Editing a nanobody against a PucR helix-turn-helix domain

The target was a PucR C-terminal helix-turn-helix domain-containing protein from Lactobacillaceae, possibly one domain of a longer chain. Its site was mostly helical and mixed charged and hydrophobic side chains.

Target sequence: MKKLSRVQDSRLYPEEMDQLLENHEMFETIREFFRQNESVKKTSQALITHPNTVRYRLEMIYKRTGLDYRLTNDKFLIYIAFIKKLLAKVNNE

Starting binder, a 120-residue nanobody: QVQLQESGGGLVQAGGSLRLSCAASGSISSILSMGWYRQAPGKQRELVAAINRKGKASYANSVKGRFTISRDNAANTVYLQMNSLKPEDTAVYYCNVQASLSPSSFRDYWGQGTQVTVSS

A model of the two together, with the target as the first chain:
Amino acid sequence: MKKLSRVQDSRLYPEEMDQLLENHEMFETIREFFRQNESVKKTSQALITHPNTVRYRLEMIYKRTGLDYRLTNDKFLIYIAFIKKLLAKVNNE
Amino acid sequence: QVQLQESGGGLVQAGGSLRLSCAASGSISSILSMGWYRQAPGKQRELVAAINRKGKASYANSVKGRFTISRDNAANTVYLQMNSLKPEDTAVYYCNVQASLSPSSFRDYWGQGTQVTVSS
Repeated sequence: MKKLSRVQDSRLYPEEMDQLLENHEMFETIREFFRQNESVKKTSQALITHPNTVRYRLEMIYKRTGLDYRLTNDKFLIYIAFIKKLLAKVNNE
Repeated sequence: QVQLQESGGGLVQAGGSLRLSCAASGSISSILSMGWYRQAPGKQRELVAAINRKGKASYANSVKGRFTISRDNAANTVYLQMNSLKPEDTAVYYCNVQASLSPSSFRDYWGQGTQVTVSS
């Protein structure tokens, strides 16, 4: 029998991603970045902000978690963390 | 509130080394990351290196293998060891601390900056 507690003890991505995603601006920036096919320009336009603000927020992921959105594996982990947070928001409404 | 005291910097020949330090005080339990940015004349400020609460280091590609960030947890001080310095490393280096204000918000704190000049 596979114990559910062993699955819960392992984390696919750094917990700092969850802490980051509590911030509204970070959550929205990550959402739009993926919706806009990873275009900083289109993301900044959708958020009505400067492209440098978007770049700084993406850099913040790297300095807080070590995940670099330019690397395929790290993008995947960032997106998993985002989807889990998105699903948690939907289920709590 | 977080207060920063940074030191180090100076003039050095290419190939030389410098060590920067940044000590944090005040609300230190709220610190999420510590590190350095740099800004050369006419350029945008850029991340150099950072270290998070768990000790995970992050580096700009241009400094990997040459710079090392480390932390003395007892002193709440981070160090940037800069080896094999190049003229393009010339910039003002700013200590940066990001601290939590609430579960969903954070703030950046910046040092006064220290000049690093690498001559050829």

All structures and binding outcomes described here were computed, not measured. Residues are numbered sequentially along each chain, without an antibody numbering scheme.

The binder's CDR2 loop reached target Glu15, Glu16 and the stretch from Tyr62 to Gly66. Its CDR3 lay against Leu20, Glu22, Asn23, Tyr56 and Met60, while CDR1 touched Arg64 and the framework met Glu59 and Lys63. Each trial edited the running best, initially this starting design.

Trial 1 changed Ser58 to Val in CDR2, and the modelled interface improved. Serine had rested against target Tyr62 and hydrogen-bonded to its backbone. Valine gave up the bond but kept the packing, and binder Leu47 also came against Tyr62. A small nonpolar group probably suited the aromatic ring better. Val58 was carried forward.

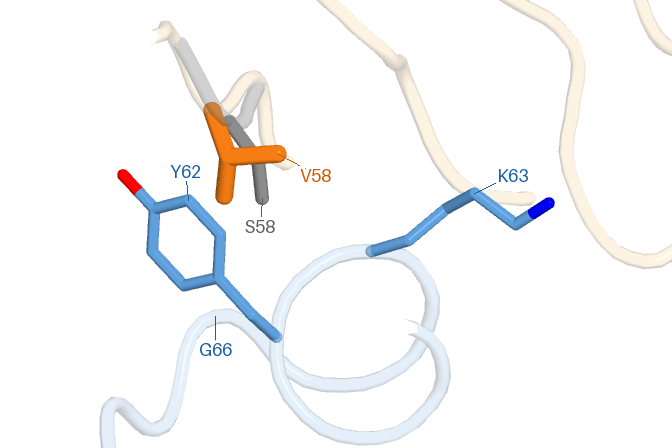
Ser58 to Val near target Tyr62, Lys63 and Gly66, with the old side chain gray, the new one orange and target residues blue. In every panel, a dashed line is a polar contact in that particular model; only those that persist from model to model count as bonds in the text.

Trial 2 changed Phe106 to Leu in CDR3, and computed binding went down sharply. The ring had spanned target Leu20, Asn23, Met26 and Met60, whereas leucine reached only Met60. Binder Gln98 also lost its hydrogen bond to target Arg64. Leucine was apparently too small to cover this largely hydrophobic patch.

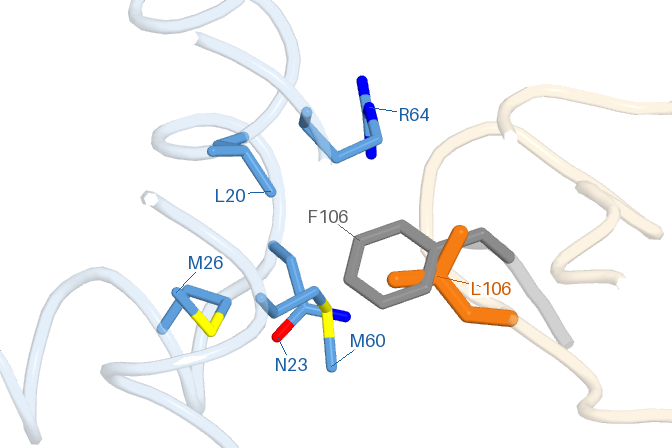
Phe106 to Leu beside target Leu20, Asn23, Met26 and Met60.

In trial 3, Lys54 to Arg in CDR2 left predicted affinity about the same. Lysine had packed against target Glu15 and Glu16, forming a salt bridge with the former. Arginine bridged both but lost the packing, perhaps an even trade. The edit was not kept.

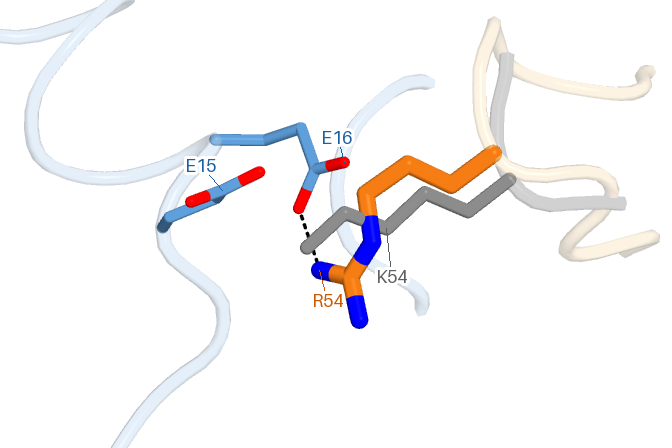
Lys54 to Arg beside target Glu15 and Glu16.

Trial 4, Pro103 to Ser in CDR3, made little difference to computed binding. Either residue only grazed target Gln19 and Glu22, so there was probably little to gain or lose. Proline stayed.

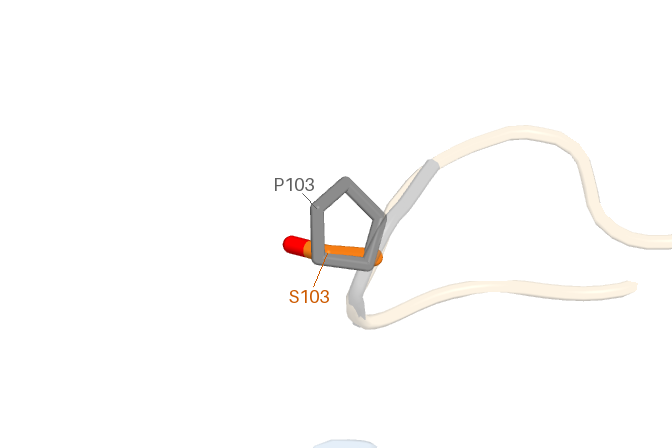
Pro103 to Ser, with no target residue close enough to be drawn.

Trial 5 combined Lys54 to Arg with Val58 to Leu, and the modelled interface deteriorated greatly. Arg54 bridged both target glutamates and had been harmless alone, which pointed to leucine. This longer side chain extended beyond target Tyr62 to Lys63 and Gly66, while binder Tyr37 lost its hydrogen bond to Lys63. The extra bulk may have disturbed a close fit.

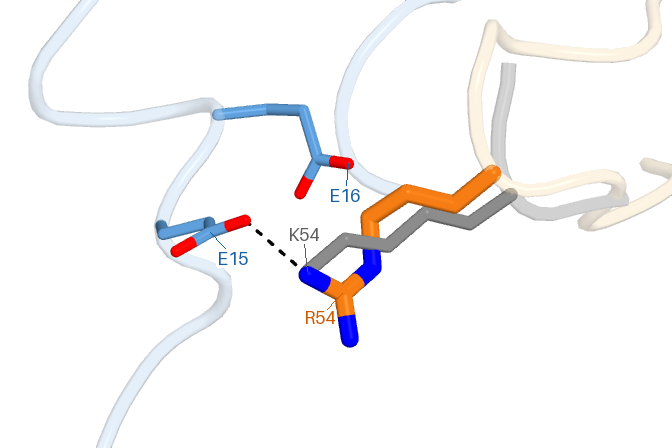
Lys54 to Arg beside target Glu15 and Glu16.

Trial 6 changed Asn52 to Ser, Ser104 to Gln and Phe106 to Thr, giving what was expected to be a much weaker binder. No reliable placement on the target emerged. Previously, Asn52 had hydrogen-bonded to the backbone of target Arg64, and Ser104 had touched Glu22 and bonded through its own backbone to Asn23. Losing the ring at 106 was a plausible cause, given trial 2, but the edits could not be separated.

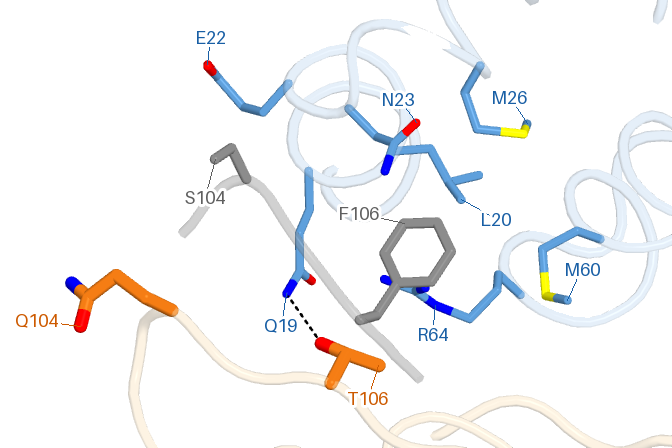
Phe106 to Thr and Ser104 to Gln near target Leu20, Glu22, Asn23, Met26 and Met60.

In trial 7, Leu32 to Ile, Tyr59 to His and Asp108 to Ala were together expected to reduce affinity greatly. The binding arrangement became uncertain. Leu32 in CDR1 had touched target Arg64, and the backbone of Tyr59 in CDR2 had bonded to Tyr62. Asp108 in CDR3 had made a hydrogen bond to target Tyr56 and a salt bridge with Lys63. Alanine could supply neither, although its share of the loss was unknown.

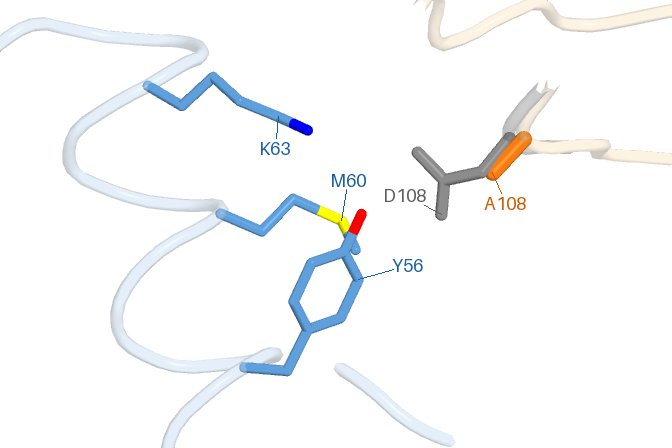
Asp108 to Ala near target Tyr56, Met60 and Lys63, with the variant laid onto the earlier design's pose.

Trial 8 brought together Lys54 to Arg, Pro103 to Ser and Phe106 to Trp, and computed binding went up. Tryptophan kept all of phenylalanine's contacts, reached target Arg64 and hydrogen-bonded to Tyr56, as its indole NH allows. Arg54 bridged both glutamates, and Ser103 stayed peripheral. Since those two edits had each been neutral alone, the larger ring was the likeliest source of the gain. All three entered the running best.

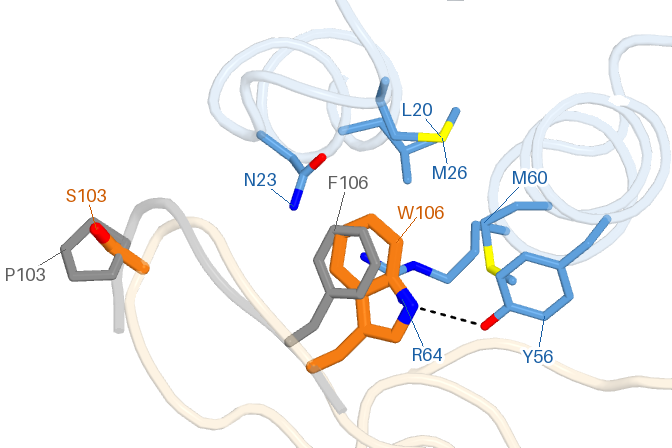
Phe106 to Trp and Pro103 to Ser, with target Leu20, Asn23, Met26, Tyr56, Met60 and Arg64.

Trial 9 changed Arg54 to Lys, Val58 to Gln and Asp108 to Ala, and the result was far inferior by the score. The complex could not be modelled with confidence. Lysine had served adequately before, so suspicion fell on the longer, polar glutamine beside target Tyr62 and on the loss of aspartate's bond to Tyr56. Neither edit was tested alone.

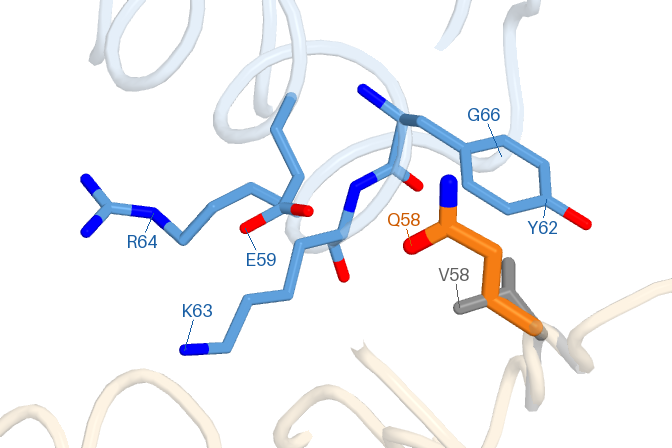
Val58 to Gln near target Tyr62, Lys63 and Gly66, with the variant superimposed on the earlier design's pose.

In trial 10, Ser33 to Thr in CDR1 and Gln98 to Val in CDR3 were expected to enhance affinity. Serine had only brushed target Lys63 and Arg64, whereas threonine, with its extra methyl, packed against both. Valine kept glutamine's contact with target Met60 but surrendered hydrogen bonds to Tyr56 and Arg64, and binder Leu32 lost touch with Arg64. Compact packing may have outweighed these losses, though neither edit could be credited alone. Both were carried forward.

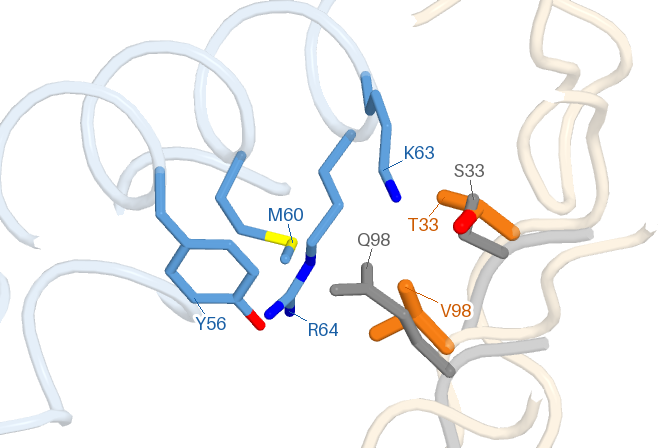
Gln98 to Val and Ser33 to Thr among target Tyr56, Met60, Lys63 and Arg64.

Trial 11 changed Arg54 to Leu, and predicted affinity held roughly steady. Salt bridges to target Glu15 and Glu16 gave way to simple packing against Glu16. The charge pairs evidently added little, perhaps because water competed for them. Arginine remained.

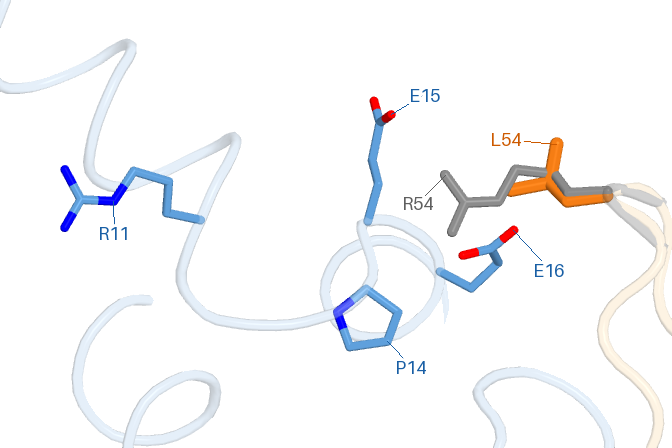
Arg54 to Leu near target Pro14, Glu15 and Glu16.

With Ala50 to Ile, Tyr59 to Phe and Trp106 to Met in trial 12, computed binding fell steeply. No dependable complex was predicted. Ala50 in CDR2 had sat against target Lys63, where isoleucine might not fit, and methionine lacked tryptophan's broad ring and its bond to Tyr56. Phenylalanine could in principle keep the backbone bond at 59. The individual effects remained unresolved.

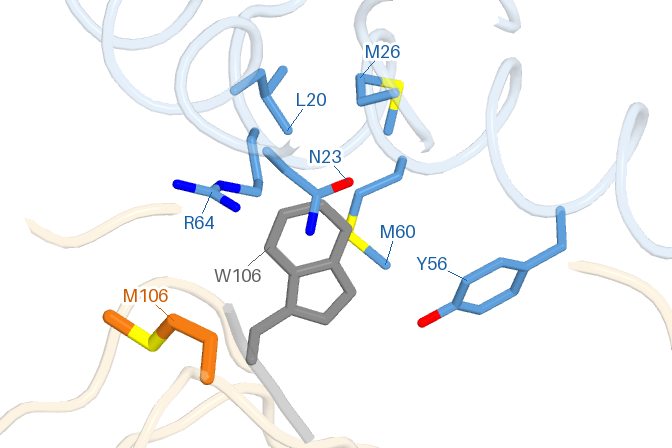
Trp106 to Met near target Leu20, Met26, Tyr56 and Met60, with the variant laid onto the earlier design's pose.

Trial 13, Thr33 to Arg, was expected to yield a far weaker binder. The model no longer settled on a convincing arrangement. Threonine had nestled against target Lys63 and Arg64, so a long, positive side chain probably met both crowding and repulsion.

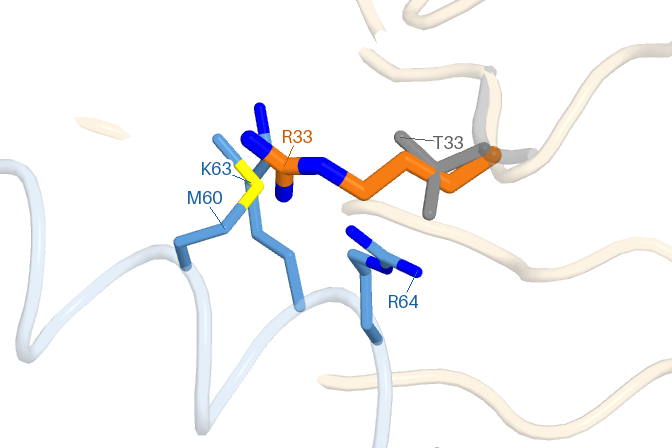
Thr33 to Arg near target Met60, Lys63 and Arg64, with the variant superimposed on the earlier design's pose.

Trial 14 changed Asn96 to Trp in CDR3, and the modelled interface deteriorated severely. The binder's position became uncertain. Asparagine had accepted a hydrogen bond from target Lys63, a role tryptophan could not fill, and the large ring probably lacked room.

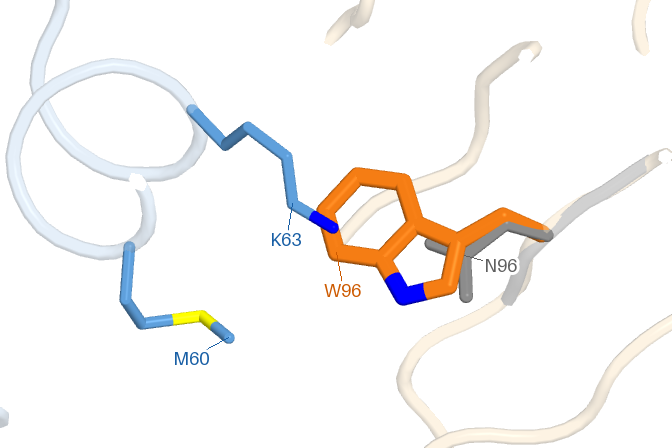
Asn96 to Trp near target Met60 and Lys63, with the variant laid onto the earlier design's pose.

In trial 15, binder Tyr59 to Leu left computed binding essentially unchanged. The hydrogen bond to target Tyr62 came from the binder's backbone and survived the loss of the ring. The edit was not adopted.

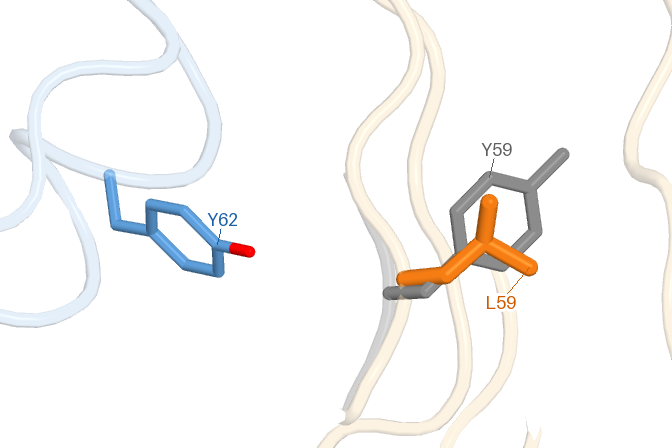
Tyr59 to Leu beside target Tyr62.

Trial 16 changed binder Tyr59 to Glu, and the design was about level by the score. The same backbone bond persisted even with a charged residue, suggesting that this side chain mattered little. Tyrosine was retained.

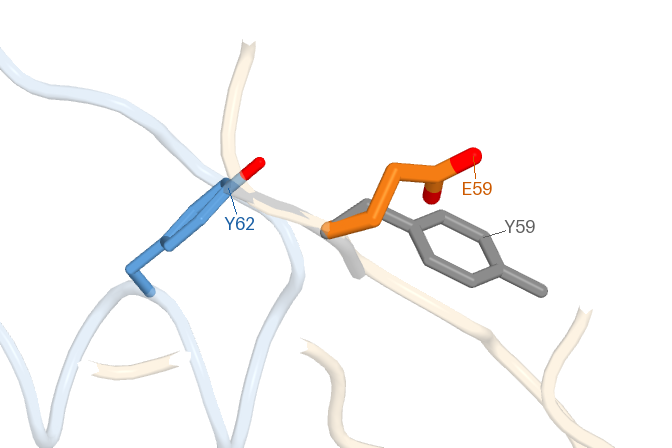
Tyr59 to Glu beside target Tyr62.

Trial 17 combined Thr33 to Asn, Val98 to Gln and Ser103 to Trp, which were expected to reduce affinity sharply. No trustworthy placement was found. The edits replaced the branched side chains against target Lys63, Arg64 and Met60, and added bulk near Gln19 and Glu22. Earlier designs had tolerated Gln98, but the contacts did not identify the cause.

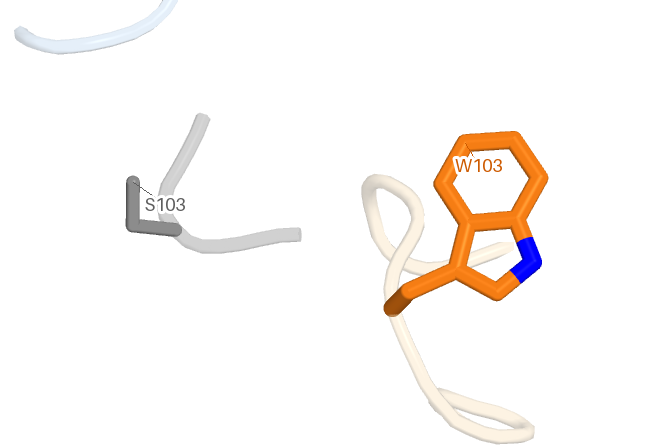
Ser103 to Trp, with the variant laid onto the earlier design's pose and no target residue close enough to be drawn.

The overall best was the design from trial 10, carrying Thr33, Arg54, Val58, Val98, Ser103 and Trp106. Its interface was confidently modelled, and it was expected to be a much stronger binder than the start.

Final sequence: QVQLQESGGGLVQAGGSLRLSCAASGSISSILTMGWYRQAPGKQRELVAAINRRGKAVYANSVKGRFTISRDNAANTVYLQMNSLKPEDTAVYYCNVVASLSSSSWRDYWGQGTQVTVSS

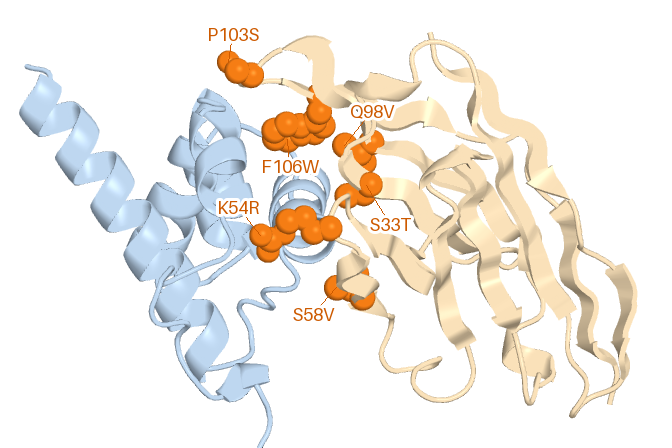
The final complex, with the target pale blue, the binder pale orange and side chains that differ from the start as orange spheres.

Against this target, the predictions favored a large aromatic residue at binder position 106, preferably tryptophan, covering target Leu20, Asn23, Met26 and Met60 and bonding to Tyr56. They favored compact, branched side chains nearby: Val58 against target Tyr62 and, as a pair, Thr33 against Lys63 and Arg64 with Val98 against Met60. They also supported keeping binder Asn96 as a partner for target Lys63 and, less certainly, Asp108 for Tyr56. Binder positions 54 and 59 tolerated varied chemistry, and 103 accepted proline or serine. The changes to avoid were a smaller, nonaromatic residue at 106, arginine at 33, tryptophan at 96 and probably anything longer than valine at 58.